# Ranking nanobody variants against a YopX protein domain-containing protein

The target is a YopX protein domain-containing protein: MDIKINFKIYNKILNKCFSVTRIDYIDKQIYYLNKDKNEEAIVSFDDSILLLPTGIHDASGREIFQGDVISYQENSFTYKKTAEVIYENGCFFTKQILPKNIALTAQKENLDLDNFKDLLYLSTLSTTKPVKIIGNIFSYKPSKNSGKIKITV

The starting nanobody, numbered sequentially along its chain: EVQLVESGGGLVQPGGSLTLSCAASGFTFSLYRMAWYRQAPGKKRELVAGVNVRGSTRYMDSVKGRFTISRDNAKNSVYLQMNSLRAEDTAVYYCAAIYRTPQLELEVYWGQGTLVTVSS

Structure prediction before any mutation:
Amino acid sequence: MDIKINFKIYNKILNKCFSVTRIDYIDKQIYYLNKDKNEEAIVSFDDSILLLPTGIHDASGREIFQGDVISYQENSFTYKKTAEVIYENGCFFTKQILPKNIALTAQKENLDLDNFKDLLYLSTLSTTKPVKIIGNIFSYKPSKNSGKIKITV
Amino acid sequence: EVQLVESGGGLVQPGGSLTLSCAASGFTFSLYRMAWYRQAPGKKRELVAGVNVRGSTRYMDSVKGRFTISRDNAKNSVYLQMNSLRAEDTAVYYCAAIYRTPQLELEVYWGQGTLVTVSS
Repeated sequence: MDIKINFKIYNKILNKCFSVTRIDYIDKQIYYLNKDKNEEAIVSFDDSILLLPTGIHDASGREIFQGDVISYQENSFTYKKTAEVIYENGCFFTKQILPKNIALTAQKENLDLDNFKDLLYLSTLSTTKPVKIIGNIFSYKPSKNSGKIKITV
Repeated sequence: EVQLVESGGGLVQPGGSLTLSCAASGFTFSLYRMAWYRQAPGKKRELVAGVNVRGSTRYMDSVKGRFTISRDNAKNSVYLQMNSLRAEDTAVYYCAAIYRTPQLELEVYWGQGTLVTVSS
């Protein structure tokens, strides 16, 4: 089996993701394709985040990368979920994204919440609903007011 | 009709032990993450220990190895065994029940607190 290397990066200066063309470990630079200028561009390791391919594809055939935000539902007995794709301990996981109001409340009240994290492979097994890439963690805006919150003293 | 009632607080000498209890009613206890928080005078309330619905536990660094959280779903109760107590453990200790679903719900119930004083 041929190994296909297909990295992306998040350029912290430009706040954009790009396809990697070359990685220079000696000079610690990443070369990427700037489509707007039809040329290669350069960013340092410190000014970028490398995004790994998962080898798993969404329903339209797009490969899922680390940092992608996906919408999915494992089967008709589970609820529709929105999650960031993360890499941890040698594996890719879905990490569910909290609504903004719940996330802010948890931070304000110092709450210790469950993480709702699953293996990406298991999260993307679907018999009824397509998996869809809907964005990436660097630009995705969680829903603002969809969370129901009740705090009782 | 929801109630969280803490007990077991008191005055204890450094190096001593206490067991805190929290009796819960008015909700389906087994579905909630349970936690102990504490608040010393002039400080923000901080997480001490938590136990999730599957029994997995978490501790703040300063209490690891000294405190043990446990839950008993049959008795609707959560416990905090506190050993090797230090003066800096002096605080009001609060029981909390936390419920979050992937369907975007967050419910939090707080108890009234129980005072622990560690003083020689």

All structures and binding outcomes here are computed predictions, and none has been checked by experiment.

## 1. L104G

Q: Does L104G tend to improve or spoil predicted binding?

A: It tends to improve it, and this design replaces the start as the reference. In CDR3, L104 rests against target S146, which glycine only grazes. Binder R100 meanwhile gains contact with target I102, so removing the side chain may let this version of the loop settle differently.

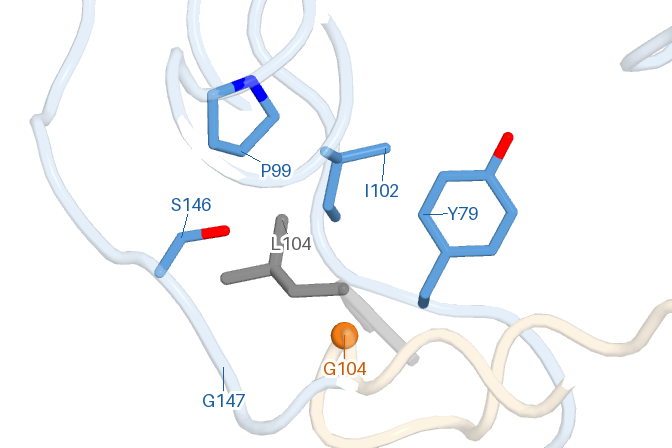
L104G near target Y79, I102 and S146, with the old side chain gray, the new residue orange and the target blue. In every panel, a dashed line is a polar contact in that particular model; the text follows the consensus of the predictions, so the two can differ.

## 2. L106D

Q: How should L106D rank against the reference in predicted binding?

A: Far below it. L106 in CDR3 nestles against target I102 and I149, and its backbone hydrogen-bonds to target K148 and K150. With aspartate, no reliable pose emerges. A likely reason is the cost of burying a charge among hydrophobic side chains.

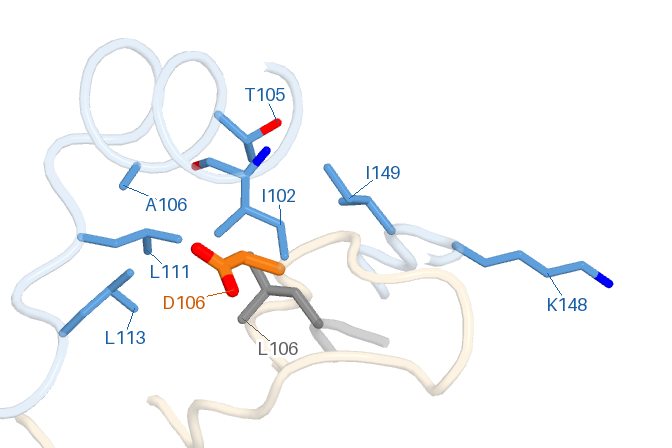
L106D laid onto the reference pose, near target I102, L111 and I149.

## 3. R58Y and P102E

Q: Are R58Y and P102E likely to strengthen binding?

A: No, they are predicted to weaken it greatly. R58 in CDR2 forms a salt bridge with target D112, and P102 in CDR3 lies against target S76 and F77. The variant cannot be placed with confidence, and this design alone cannot say which substitution is responsible.

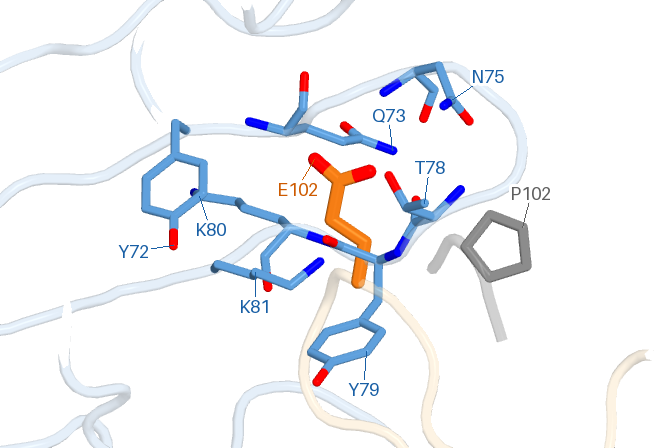
P102E laid onto the reference pose, near target T78, Y79 and K80.

## 4. Y32F and E105T

Q: Would you expect Y32F and E105T to loosen the binder's hold?

A: No, the predicted hold is about the same, and the reference stays. Neither aromatic ring at CDR1 position 32 makes lasting contact with the target. In CDR3, threonine leans on target K148 as glutamate does, suggesting that this contact needs no negative charge.

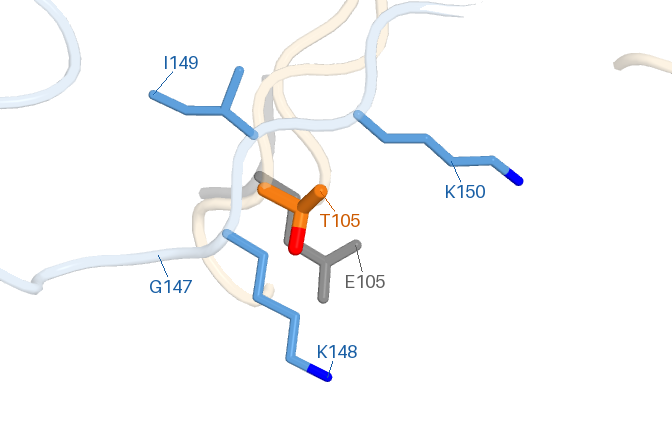
E105T beside target K148, I149 and K150.

## 5. R58Y and E107W

Q: Is the design with R58Y and E107W predicted to bind more tightly than the reference?

A: No, about as tightly, so neither substitution is kept. Tyrosine gives up the salt bridge to target D112. Tryptophan in CDR3 makes fuller contact with target K150 than glutamate does, and binder R33 picks up target L113. These gains and losses may cancel.

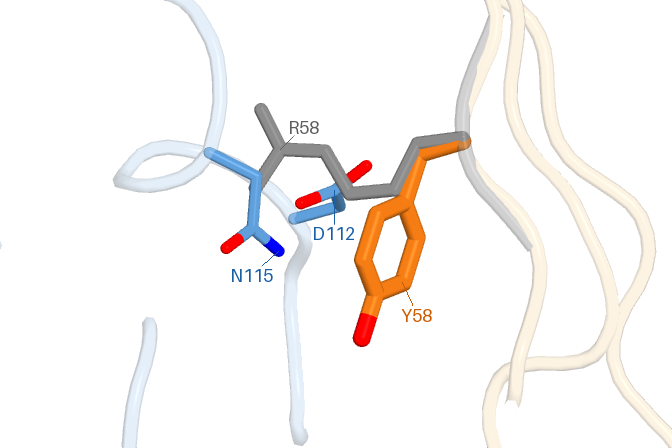
R58Y near target D112 and N115, with the old binder laid onto the new pose.

## 6. R100I and E105T

Q: Where does the design with R100I and E105T stand in predicted binding?

A: Ahead of the reference, and both substitutions carry forward. In CDR3, R100 touches target Y79 and I102, whereas isoleucine sits against Y79 and F116, aromatic partners that plausibly suit a hydrophobic side chain. Binder position 105 still meets target K148. New packing also joins binder L31, Y37 and I98 to target F77, N110 and L111, respectively. The gain belongs to the pair, since R100I is not tested alone.

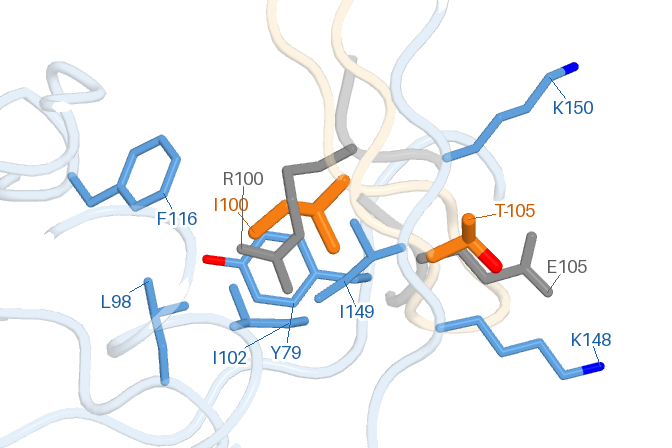
R100I and E105T with target Y79, I102, F116 and K148.

## 7. V51H and I100V

Q: Do V51H and I100V tend to improve or spoil modelled binding?

A: They tend to spoil it. Histidine in CDR2 loses a faint contact with target N115. Valine at position 100, a carbon smaller than isoleucine, keeps target Y79 but no longer reaches F116. Binder R33 also leaves target F116, and binder R45 loses its salt bridge to target E109. Either substitution could contribute.

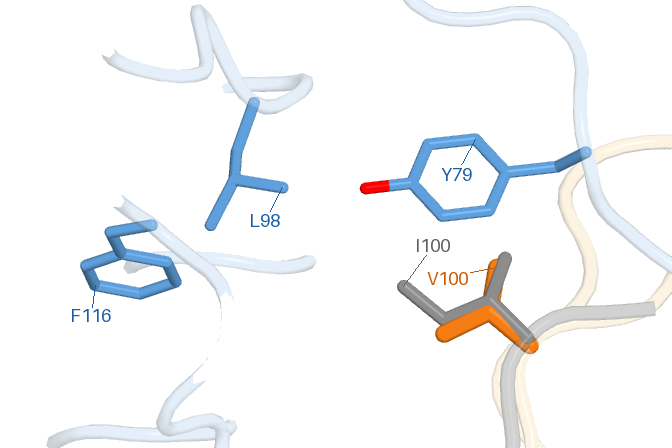
I100V near target Y79, L98 and F116.

## 8. Y99F and E107D

Q: How should the design with Y99F and E107D rank in computed binding?

A: Far below the reference. Y99 in CDR3 hydrogen-bonds to the backbone of target F77, while phenylalanine, lacking the hydroxyl, makes no stable contact. The shorter aspartate at position 107 hardly reaches target K150, and a salt bridge from binder R54 to target D118 disappears. The hydroxyl may matter, but its effect is not isolated.

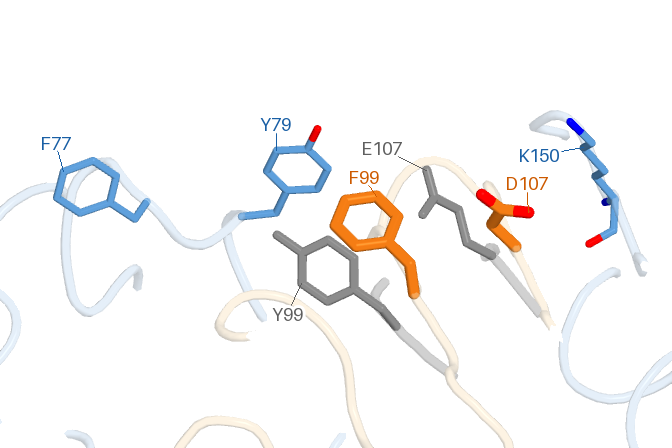
Y99F and E107D with target F77, Y79 and K150.

## 9. V53T and G104L

Q: Are V53T and G104L likely to strengthen binding?

A: Yes, the prediction is stronger binding, and this becomes the reference. CDR2 position 53 has no steady partner before or after. Where glycine only skims the surface, leucine now fits against target Y79, P99, I102 and G147 and forms a backbone hydrogen bond with target K148. Binder L106 adds contacts with target T105 and L111.

Removing this same leucine is favorable in design 1, where it rests only on target S146. Its value may depend on the surrounding loop, which now carries I100 and T105, though V53T could also contribute.

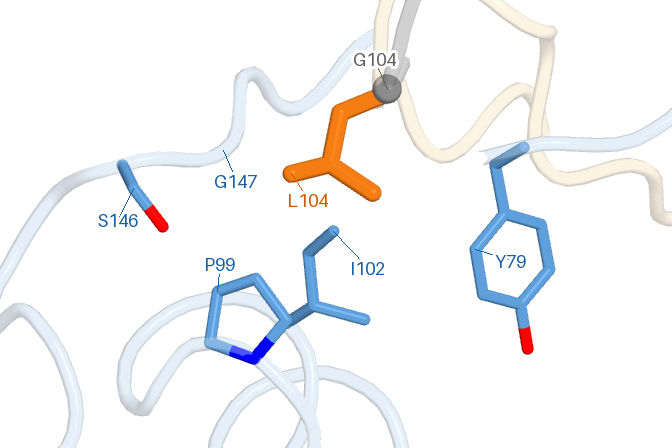
G104L among target Y79, P99, I102 and G147.

## 10. T53P and Y99R

Q: Would you expect T53P and Y99R to loosen the binder's hold?

A: Yes, the modelled hold loosens sharply. Arginine loses the hydrogen bond to target F77, and proline only brushes target D112. The pose shifts, bringing binder R33 to target E109, N110 and L111 while binder L31 leaves target F77. Either the missing tyrosine or a proline-constrained CDR2 could be behind the move.

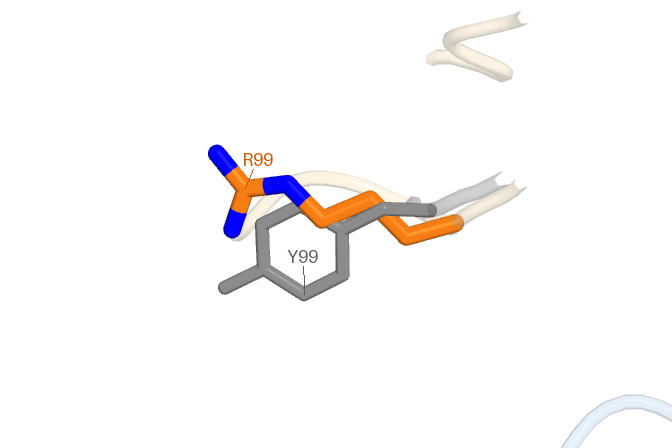
Y99R, with the old binder laid onto the new pose and no target residue close enough to draw.

## 11. I100V and L104I

Q: Is the design with I100V and L104I predicted to bind more tightly than the reference?

A: No, less tightly. Valine still meets target Y79. Isoleucine at position 104 retains most of leucine's contacts but misses target I102, and binder Y37 and I98 let go of target N110 and L111, respectively. Both substitutions remain hydrophobic, which suggests that size and branching matter too.

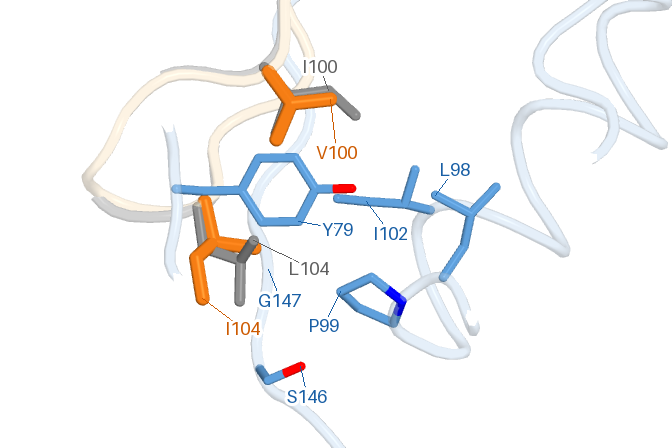
I100V and L104I near target Y79, P99 and I102.

## 12. A35Y and Y99L

Q: Where does the design with A35Y and Y99L stand in predicted binding?

A: Far behind the reference. In CDR1, alanine scarcely reaches target D112, whereas tyrosine packs against and hydrogen-bonds with target D112 and N115. However, leucine at position 99 loses the bond to target F77, and binder R33, Y37 and L106 all lose some packing. Extra contacts at one spot need not improve the whole interface.

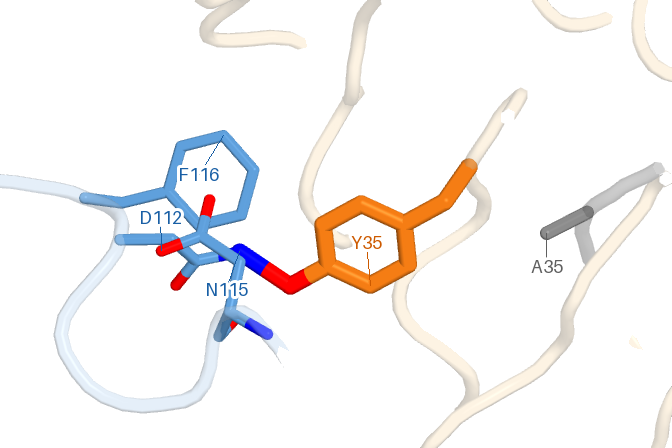
A35Y beside target D112, N115 and F116.

## 13. R58Q and E107L

Q: Do R58Q and E107L tend to improve or spoil predicted binding?

A: They seem to do neither, so the reference stays. Glutamine trades salt bridges with target D112 and D114 for packing against target N115 and F116. Leucine maintains contact with target K150, and binder Y37 switches its hydrogen bonding to target L111. As in design 5, other contacts appear able to compensate for losing R58.

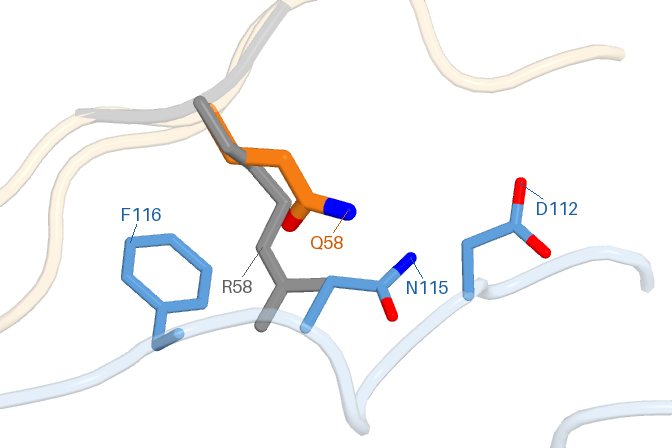
R58Q near target D112, N115 and F116, with the old binder laid onto the new pose.

## 14. R58N and P102S

Q: How should the design with R58N and P102S rank in modelled binding?

A: Below the reference. Asparagine offers a hydrogen bond to target D112 in place of arginine's salt bridges. Proline's ring sits against target F77 and T78, which serine touches only lightly. Both sites lose contact, so the cost cannot be assigned from this design alone.

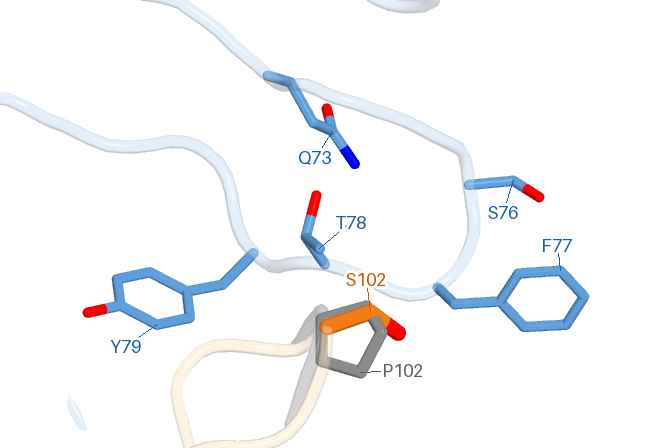
P102S near target S76, F77, T78 and Y79.

## 15. G50R and L106K

Q: Are G50R and L106K likely to strengthen binding?

A: No, predicted binding is much weaker, with no dependable pose. L106 is surrounded by target I102, T105, L111 and I149, a largely nonpolar site that probably suits lysine no better than aspartate. G50 in CDR2 lies at the edge of target D112, and a bulky arginine there may cause trouble of its own.

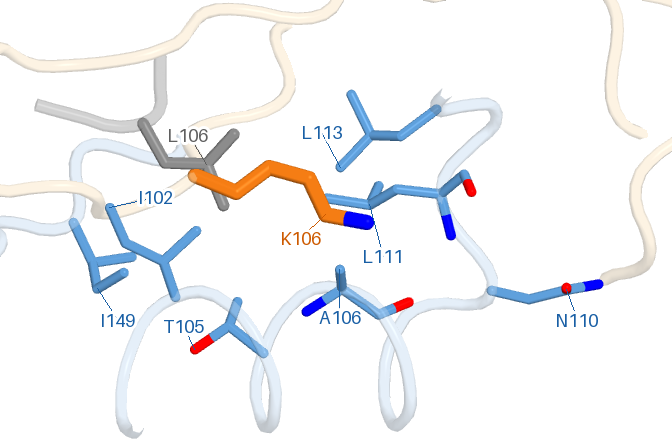
L106K laid onto the reference pose, among target I102, T105, L111 and I149.

## 16. I100W and Y109E

Q: Would you expect I100W and Y109E to loosen the binder's hold?

A: Yes, the predicted hold is far looser. Tryptophan keeps target Y79 and adds target L98 and I102, while CDR3 position 109 still touches target T152. Binder R33, Y37 and I98 lose packing along target residues 110 to 113. The large ring may disturb the fit, or glutamate may be a poor stand-in for tyrosine; the local contacts do not settle it.

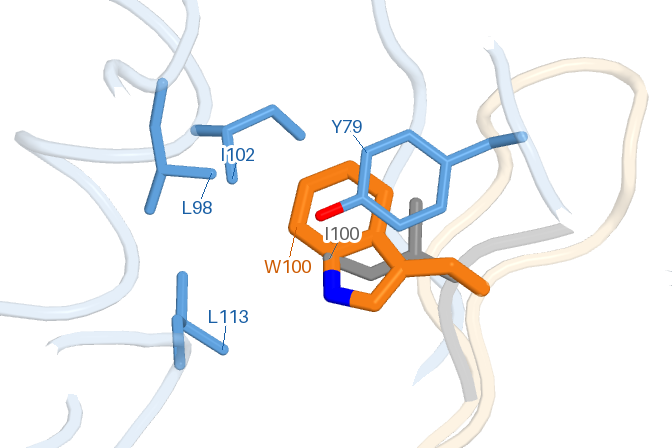
I100W near target Y79, L98, I102 and L113.

## 17. L31D and T101S

Q: Is the design with L31D and T101S expected to bind more tightly than the reference?

A: No, less tightly. L31 in CDR1 lies against target F77, and aspartate, a poor partner for a nonpolar ring, loses that contact. Binder Y99 also loses its bond to the same residue. CDR3 position 101 only grazes target Y79 either way, although T101S cannot be ruled out.

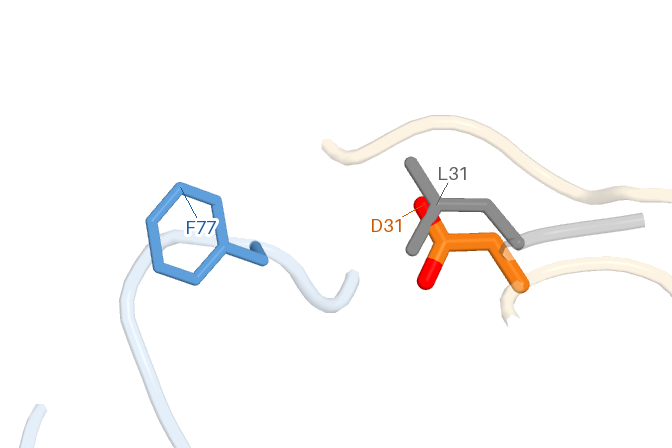
L31D beside target F77.

## 18. P102S

Q: Where does P102S alone stand in predicted binding?

A: Behind the reference. Serine replaces proline's packing against target F77 and T78 with glancing contacts, and binder L31 also slips off target F77. Proline probably supplies both a nonpolar surface and a useful loop shape. This substitution is costly even without R58N, its partner in design 14.

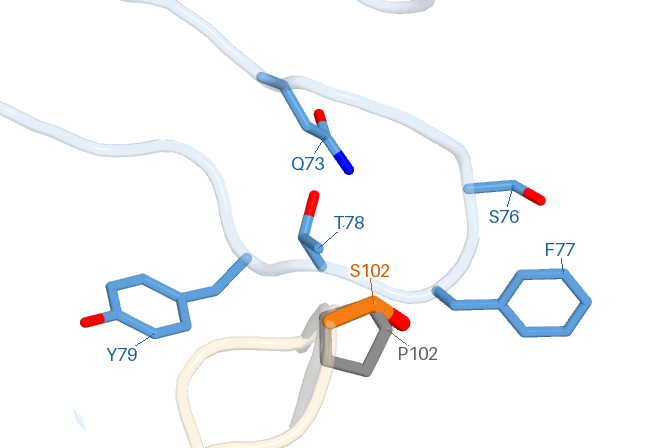
P102S beside target Q73, F77, T78 and Y79.

## What the predictions favor

Design 9 is the best overall, with a confidently modelled interface and predicted binding far better than the start's. It carries V53T, R100I and E105T, with the original leucine back at position 104.

Its sequence: EVQLVESGGGLVQPGGSLTLSCAASGFTFSLYRMAWYRQAPGKKRELVAGVNTRGSTRYMDSVKGRFTISRDNAKNSVYLQMNSLRAEDTAVYYCAAIYITPQLTLEVYWGQGTLVTVSS

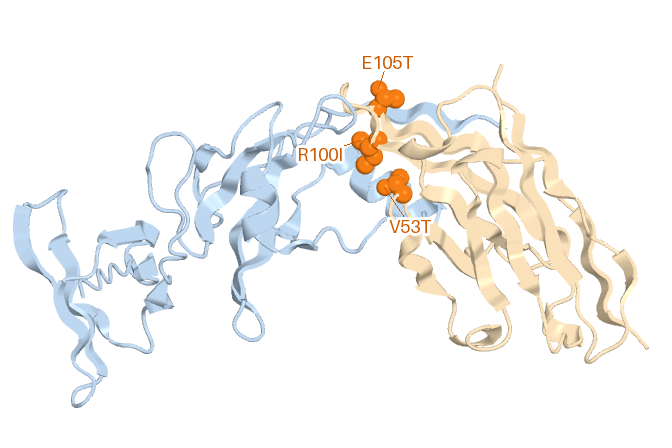
The final complex, with the target pale blue, the binder pale orange and side chains that differ from the start as orange spheres.

The predictions favor a binder whose residues 104 to 110 pair backbone to backbone with target K148, K150 and T152. Hydrophobic side chains line this stretch: binder L106 against target I102, L111 and I149, binder V108 against target L111 and I151, and binder W110 against target V153. Leucine at binder position 104 fits well in the final loop, though glycine is preferred in the starting one.

Around target F77 and Y79, the favored binder has leucine at 31, a hydrogen-bonding tyrosine at 99, a medium-sized hydrophobic isoleucine at 100 and proline at 102. The target's acidic E109, D112 and D114 are met by binder R45, R58 and R33, while binder Y37 bonds to the nearby backbone. Binder positions 58, 105 and 107 accept some alternatives in the combinations tried.

The clearest things to avoid are a charge at binder position 106 and serine at 102. Every design that replaces Y99 also fares far worse, and those with valine or tryptophan at 100 or aspartate at 31 fall behind, though each of these carries a second substitution.